The bacterial toxin YoeB posed a problem of mixed chemistry. Its binding site, built mostly from loops, placed aromatic rings and prolines, which suit nonpolar packing, beside charged side chains and backbone groups that need polar partners when water is displaced. A nanobody had to satisfy both kinds of surface at once.

YoeB sequence: MKLIFSEQSWSDYLYWQQIDKKIIKRINELIKDIKRTPFSGIGKPEPLKHNLAGFWSRRITDEHRLIYRITDSAIEIASCRYHY

Starting nanobody: EVQLVESGGGLVQPGGSLRLSCAASGFTFSNYNMYWVRQAPGKGLEWVATILGKSGRKYYVDSVKGRFTISRDNAKKSLYLQMNSLRAEDTAVYYCARDYNGPSGSSPDEDWGLYRGQGTLVTVSS

Here is the predicted structure of the unmutated complex.
């Protein structure tokens, strides 16, 4: 299964690489757990509504979320900064 | 109108088996990932299993792996959950669900962003 970052999520990821390595470590742990169990696990995974229907959320911190979608071929990371 | 109607629940002894069914209508069934979620008495909703719409890839919560099997029949617009080696901890109302994309500002499931049916009760008791 491929891991795909959108332009937004890659920009978020690079931001965290420069600003806060603890946040990057948390994001990496969340992605590892998504690969193991996409709909349960750490970070309180929740399905999203409305314009984000089909996407799931896991908590990075109180202010930041990892937004992702599971497709037939990939884990798609939509964003990893801010609260949708 | 989107409808999901669950059936097949009942009373069963520990170690027993049940097969849940879900009849779907009002949408293109094969385009949607489908889910089983459950709610134990006095508890919140728990995700149980997912089956992807196109590939049919299956995912399970750890507590049911090896015991439960999710499946779908896109021609019959039906979702299934085969539950084997049932335990008391599996006692819950089981809901068939799909991703919710209804009108802005309204949701029939305030706790989760999934559209779910009315549920079918599974009781595992000796």
């Amino acid at each position: 299964m491929k891991l795909i970052f959108s332009e937004q999520s890659w920009s978020d990821y690079l931001y965290w690489q420069q600003i806060d390595k603890k946040i990057i470590k948390r994001i990496n742990e969340l992605i590892k757990d998504i690969k193991r169990t996409p709909f349960s696990g750490i970070g309180k995974p929740e399905p999203l509504k409305h314009n984000l229907a089909g996407f799931w959320s896991r908590r990075i911190t109180d202010e930041h979320r990892l937004i992702y979608r599971i497709t037939d071929s990939a884990i798609e990371i939509a964003s990893c900064r801010y609260h949708y | 109108e989107v409808q999901l109607v669950e059936s097949g629940g009942g009373l069963v002894q520990p170690g027993g088996s049940l097969r849940l069914s879900c009849a779907a209508s009002g949408f293109t069934f094969s385009n949607y990932n489908m889910y089983w979620v459950r709610q134990a008495p006095g508890k919140g909703l728990e995700w149980v299993a997912t089956i992807l719409g196109k590939s049919g890839r299956k995912y399970y919560v750890d507590s049911v792996k090896g015991r439960f099997t999710i499946s779908r029949d896109n021609a019959k617009k039906s979702l299934y959950l085969q539950m084997n080696s049932l335990r008391a901890e599996d006692t819950a109302v089981y809901y068939c669900a799909r991703d919710y994309n209804g009108p802005s500002g309204s949701s029939p499931d305030e706790d989760w962003g999934l559209y779910r049916g009315q549920g079918t009760l599974v009781t595992v008791s000796s």

All complexes described here were computer models, and all binding outcomes were predicted from them rather than measured. Numbering ran sequentially along each chain, not by an antibody scheme.

At the start, the binder's Tyr35, Trp47, Thr50 and Tyr59 gathered around target Phe39. Its second binding loop, CDR2, reached target Asp72, while CDR3 lay across YoeB's Pro47, His50 and Gly54.

The first mutant, W112Y, replaced a CDR3 tryptophan that rested against target Pro47. It was predicted to gain affinity and became the current lead. Tyrosine kept the proline contact, while binder Arg57 gained a hydrogen bond to the target's Asp72 backbone, Ser104 bonded to target His50, and Glu110 formed a salt bridge with target Lys49. The smaller ring may have let the loops settle more closely.

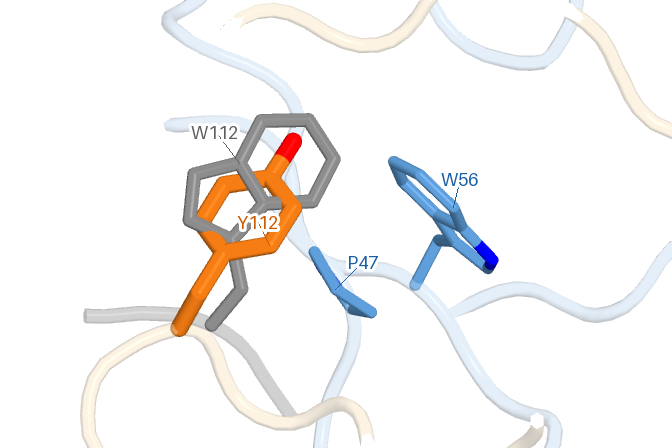
W112Y is shown near target Pro47 and Trp56, with the old side chain gray, the new one orange and target residues blue. In every panel, a dashed line is a polar contact in that particular model; the discussion ignores those that don't recur across predictions.

L52Y, S55N and G113W altered CDR2 residues touching target Asp72 and a CDR3 glycine grazing YoeB's Pro47, Leu48 and Lys49. The affinity prediction was a steep decline from the current lead. No reliable pose emerged, so crowding by the larger side chains remained a conjecture.

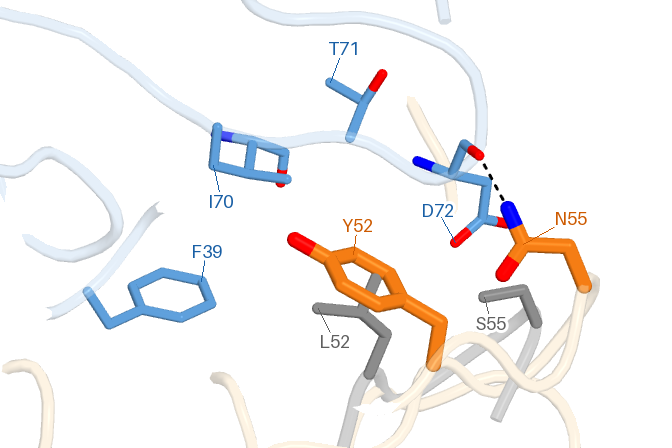
L52Y and S55N are shown with target Phe39, Ile70, Thr71 and Asp72.

N101S shortened a CDR3 residue that brushed target His50 and Ala53. Predicted binding stayed level, and the lead was unchanged. Serine made the same light contacts, and binder Ser104 lost its hydrogen bond to His50, suggesting that this bond contributed little.

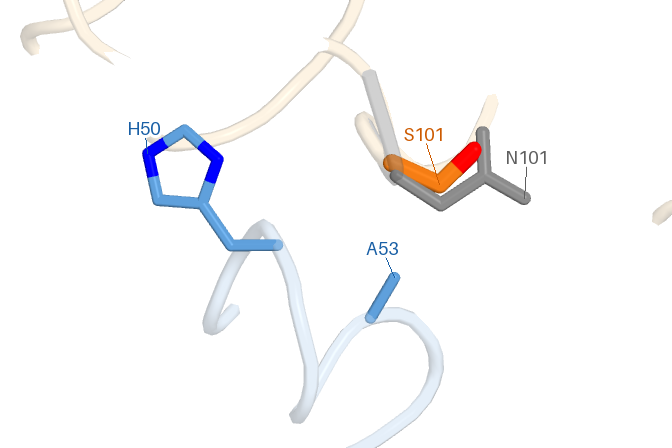
N101S is shown with target His50 and Ala53.

D99L, G102P and Y112T changed CDR3 residues that respectively met target Gly54, bonded through the backbone to target His50, and covered target Pro47. In short, the prediction was much worse. The binder could not be placed with confidence, and the lost charge, stiffened backbone and missing ring were all possible causes.

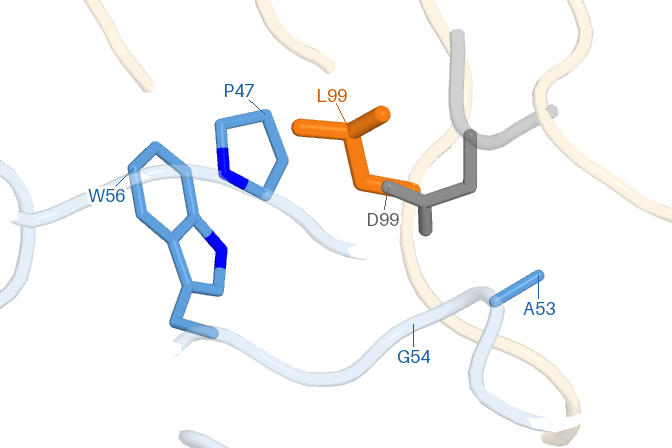
D99L is shown with target Pro47, Ala53, Gly54 and Trp56.

G53P in CDR2, with G105D and P108S in CDR3, replaced residues lacking steady target contact. This mutant was predicted to gain affinity and was carried forward. Pro53 lay against target Asp72, Ser108 grazed target Lys49, and Asp105 remained free. Binder Asn33 gained a hydrogen bond to the backbone of target Ile70, Leu52 packed against that isoleucine, and Tyr35 bonded to target Trp56, although the Ser104 bond disappeared. Proline may have steadied CDR2, but its effect was not isolated.

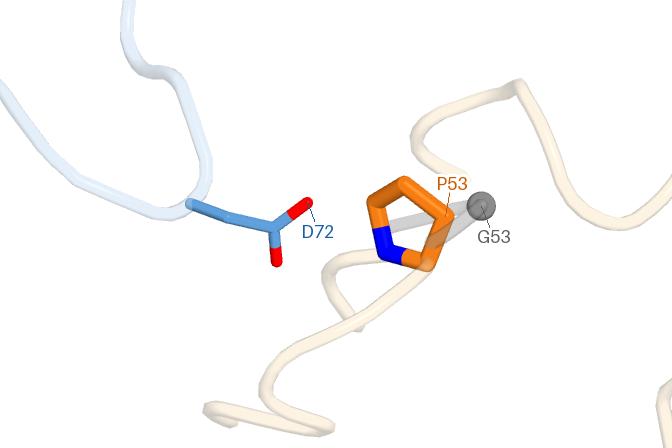
G53P is shown with target Asp72.

N101S was tried on this new lead, where the asparagine still skimmed target His50 and Ala53. Computed affinity showed no real departure, and the replacement was set aside. Serine touched only Ala53, and binder Tyr100, Gly102 and Ser104 lost contacts with His50, which again seemed a minor partner.

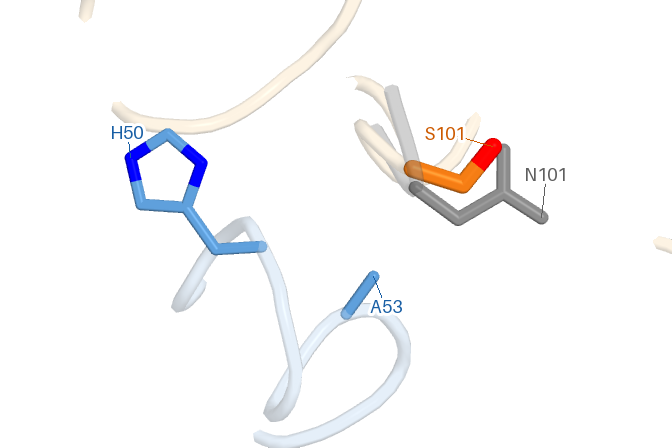
N101S appears beside target His50 and Ala53.

D99E, G102S and S106D changed the aspartate against target Gly54, the glycine bonded to target His50, and an unengaged CDR3 serine. Modelled binding was flat, leaving the lead in place. Glu99 kept its contact, and Asp106 bonded to His50 as Ser102 and its neighbors let go, perhaps an even exchange.

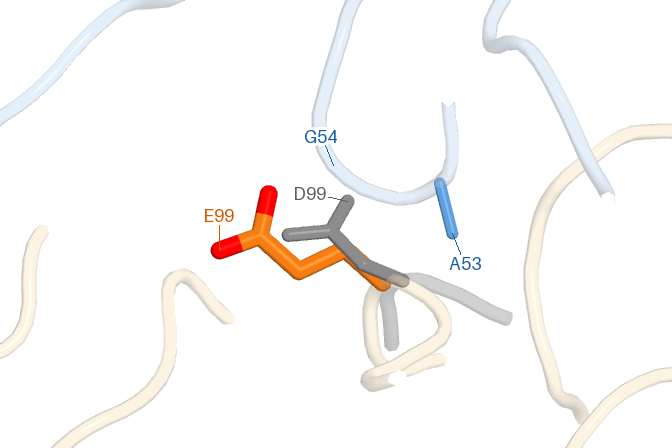
D99E is shown with target Ala53 and Gly54.

N33L, T50R and G113V replaced the CDR1 asparagine bonded to target Ile70, the threonine against target Phe39, and the glycine near target Pro47. The computed verdict was far worse. No dependable pose was found; a lost hydrogen bond or a bulky charge in the aromatic cluster could have contributed.

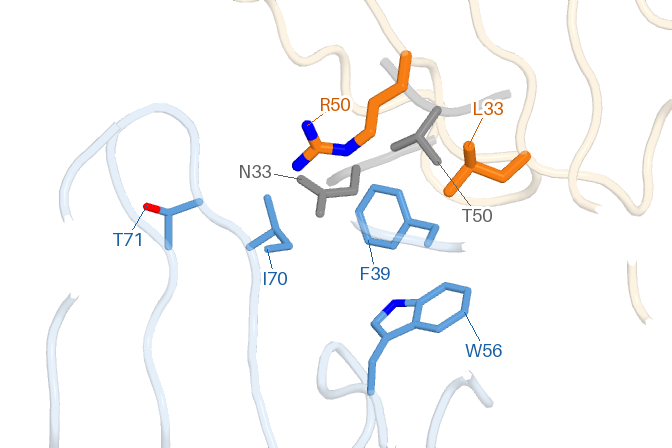
T50R and N33L are shown with target Phe39, Trp56, Ile70 and Thr71.

S107D placed an acid at a CDR3 position with no steady partner. The mutant was predicted to keep the current lead's affinity and was not adopted. Asp107 packed against and hydrogen-bonded to target His50, but binder Pro103 lost its backbone bond there, possibly cancelling any benefit.

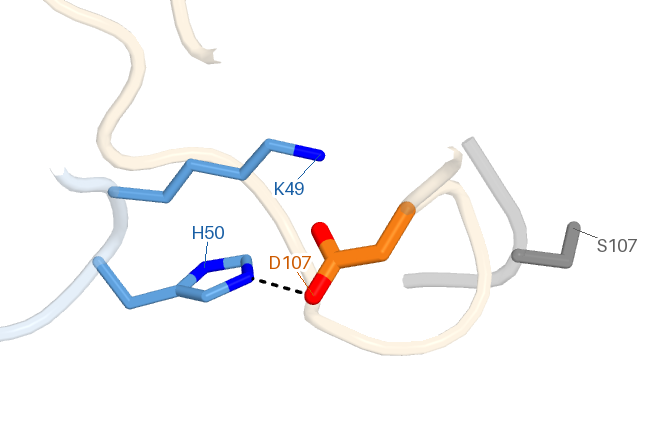
S107D is shown with target Lys49 and His50, the old binder laid onto the new pose.

N33D, S55R and G102A altered residues that hydrogen-bonded to YoeB's Ile70, Asp72 and His50, respectively. Expected affinity fell far below that of the lead. Without a trustworthy pose the cause was uncertain, though a charged aspartate cannot donate a hydrogen bond as asparagine does.

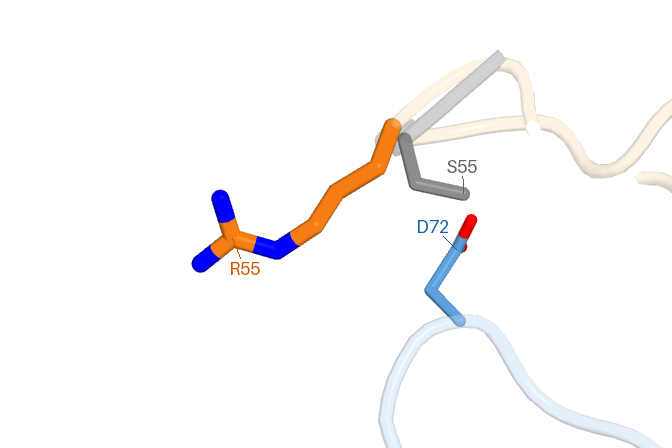
S55R is shown with target Asp72, the mutant laid onto the earlier design's pose.

L114M exchanged a CDR3 leucine seated on target Pro47. Predicted binding went down. Methionine kept that contact and reached target Trp56, while binder Tyr100, Gly102 and Pro103 lost backbone bonds to target His50. Since those bonds had been expendable before, a poorer fit of the longer, more flexible side chain seemed the likelier cause.

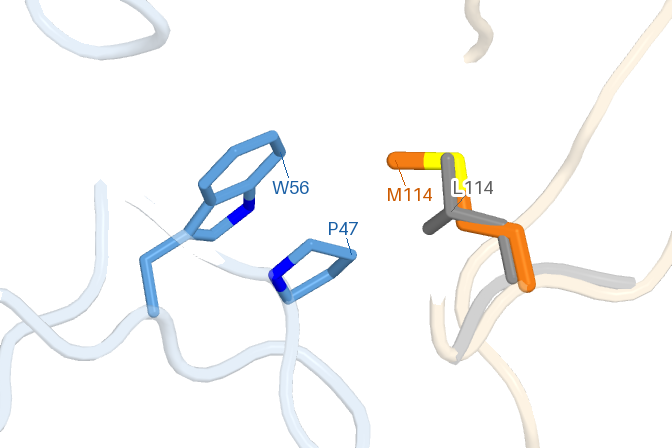
L114M is shown with target Pro47 and Trp56.

N31D, N101S and S107D combined a replacement at an unengaged CDR1 position with those already tried singly; of the old residues, only Asn101 brushed YoeB, at His50 and Ala53. In a word, the prediction was better, and this mutant became the current lead. Asp31 found no steady partner, Ser101 grazed target Ala53, Asp107 grazed target His50, and binder Pro103 lost its bond. These contacts did not explain the gain, although added negative charge might have suited the basic toxin.

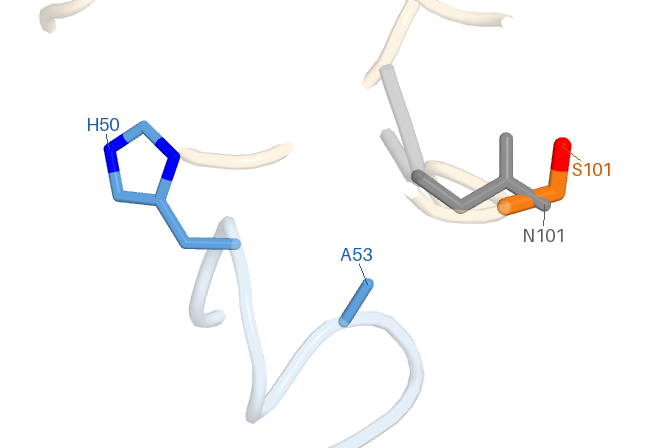
N101S is drawn with target His50 and Ala53.

S55M, Y112D and L114F replaced the serine bonded to target Asp72 and the residues covering target Pro47. The mutant was predicted to lose much affinity. Met55 kept the backbone bond but not the side-chain bond, Asp112 scarcely reached the proline, and Phe114 extended to target Trp56. Binder Asn33 also lost its bond to target Ile70. Both polar pairing and nonpolar cover had probably suffered.

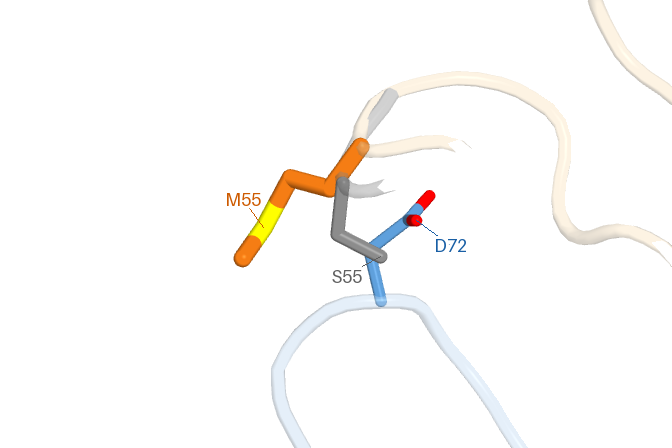
S55M is shown with target Asp72.

D99E, now alone, lengthened the acid lying against target Gly54. The affinity estimate was a decline from the current lead. The contact persisted and binder Tyr100 added packing against target Ala53, leaving the loss unexplained. The earlier, neutral mutant containing D99E suggested that its cost depended on the surrounding loop.

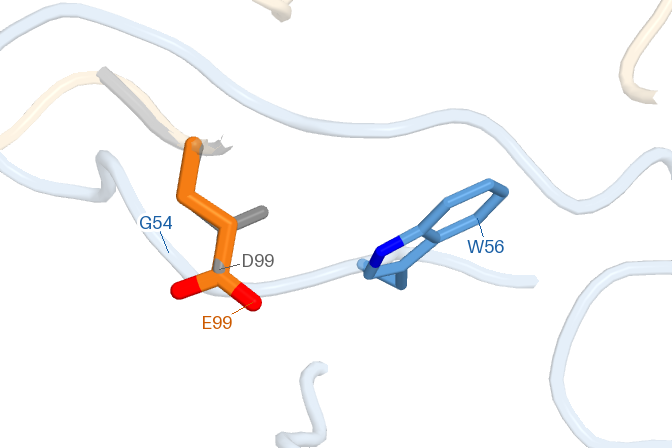
D99E is shown with target Gly54 and Trp56.

T50V, P53Y and G113I changed residues that met target Phe39, rested on target Asp72, and skimmed YoeB's Pro47 to Lys49. Modelled binding dropped sharply. No convincing pose remained, possibly because binder position 53 or 113 lacked room for the added bulk.

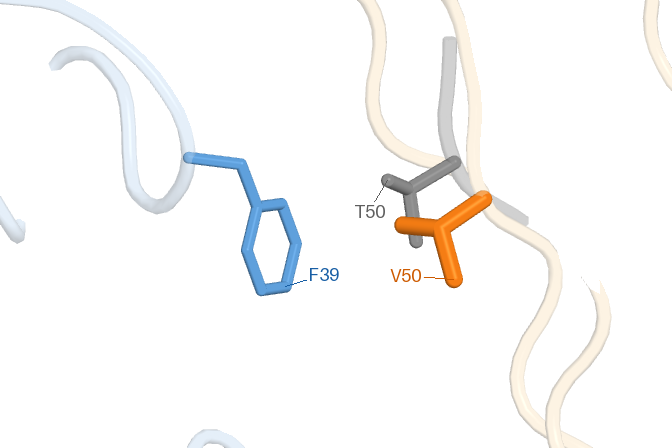
T50V is shown with target Phe39.

N33F, E110D and Y112F altered the asparagine bonded to target Ile70, a glutamate by then only grazing target Lys49, and the tyrosine on target Pro47. Put briefly, the prediction was far worse. Phe112 kept its packing, Asp110 lost contact, and Phe33 touched Ile70 without bonding. Binder Tyr35 lost its bond to target Trp56, and Trp47 and Leu52 lost packing contacts, suggesting that the ring at position 33 may have disturbed its neighbors.

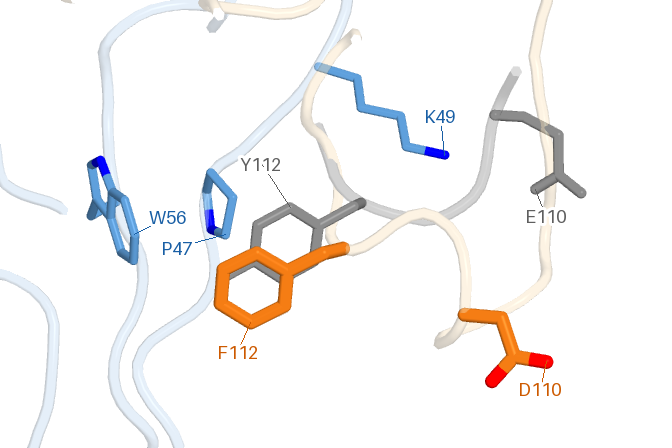
Y112F and E110D are shown with target Pro47, Lys49 and Trp56.

K54T, R57Q and Y100N replaced residues touching YoeB's Asp72, Met1 and Lys49, respectively. This mutant was expected to lose affinity. Thr54 traded packing for a side-chain bond to Asp72, Gln57 left the target, and Asn100 kept its contact while adding a backbone bond to target His50. The new bonds apparently did not repay the lost packing.

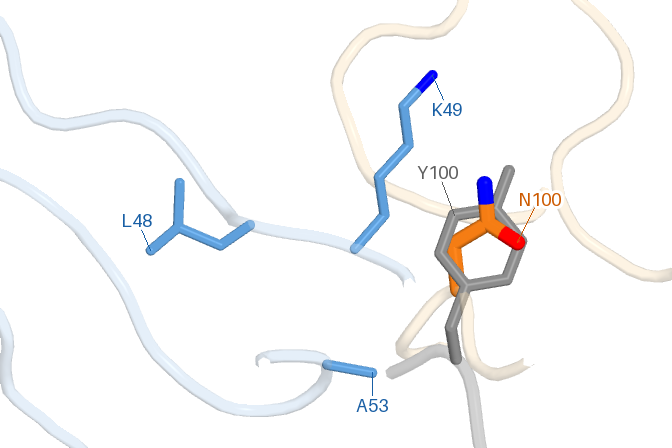
Y100N is shown with target Leu48, Lys49 and Ala53.

Y100A, G113R and L114F changed the tyrosine against target Lys49 and the glycine and leucine beside target Pro47. Computed affinity showed a large decline. Ala100 made only glancing contacts, Arg113 had no steady partner, and Phe114 again reached target Trp56. Binder Tyr112 left the proline and Trp47 left Trp56, as though added bulk had displaced them.

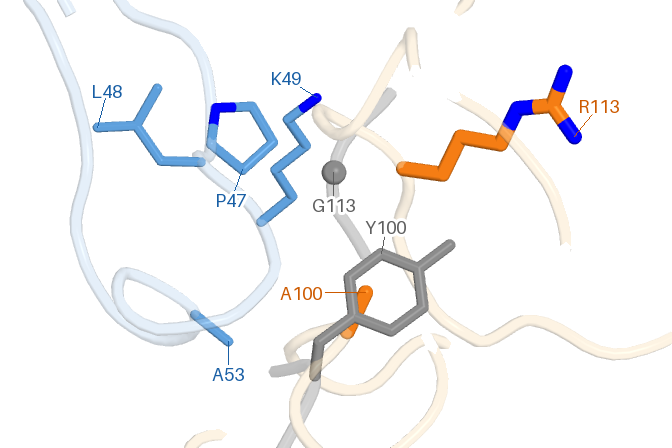
Y100A and G113R are shown with target Pro47, Leu48, Lys49 and Ala53.

The best design overall therefore carried N31D, G53P, N101S, G105D, S107D, P108S and W112Y. It was predicted to bind far better than the starting nanobody, through a confidently modelled interface.

Final nanobody: EVQLVESGGGLVQPGGSLRLSCAASGFTFSDYNMYWVRQAPGKGLEWVATILPKSGRKYYVDSVKGRFTISRDNAKKSLYLQMNSLRAEDTAVYYCARDYSGPSDSDSDEDYGLYRGQGTLVTVSS

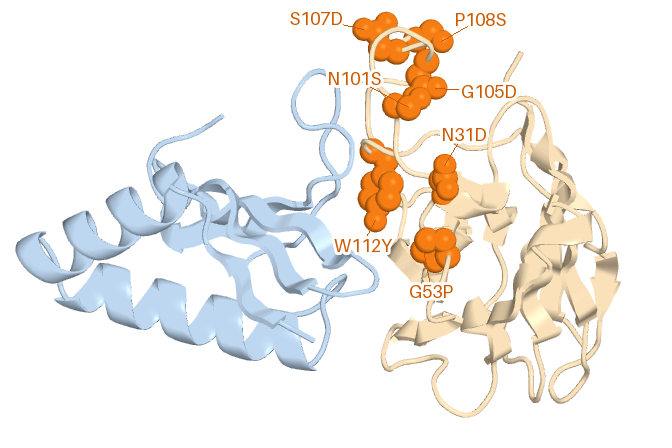
The final complex is shown with YoeB pale blue, the binder pale orange, and side chains differing from the start as orange spheres.

The predictions favored a binder that surrounded target Phe39 with Tyr35, Trp47, Tyr59 and a small Thr50, and covered target Pro47 with Tyr112 and Leu114. Single replacements supported tyrosine over tryptophan at 112, leucine over methionine at 114, and aspartate over glutamate at 99. Evidence from combined replacements favored Asn33 bonding to the target's Ile70 backbone, Pro53 and Ser55 at target Asp72, and retained packing by Lys54, Arg57 and Tyr100. Peripheral acids were tolerated and perhaps helpful, whereas new bonds to target His50 brought no evident gain. The predictions argued against enlarging binder Gly113, replacing Asn33 or Ser55, or removing the ring at 112: each consistently accompanied large losses, although none was tested alone.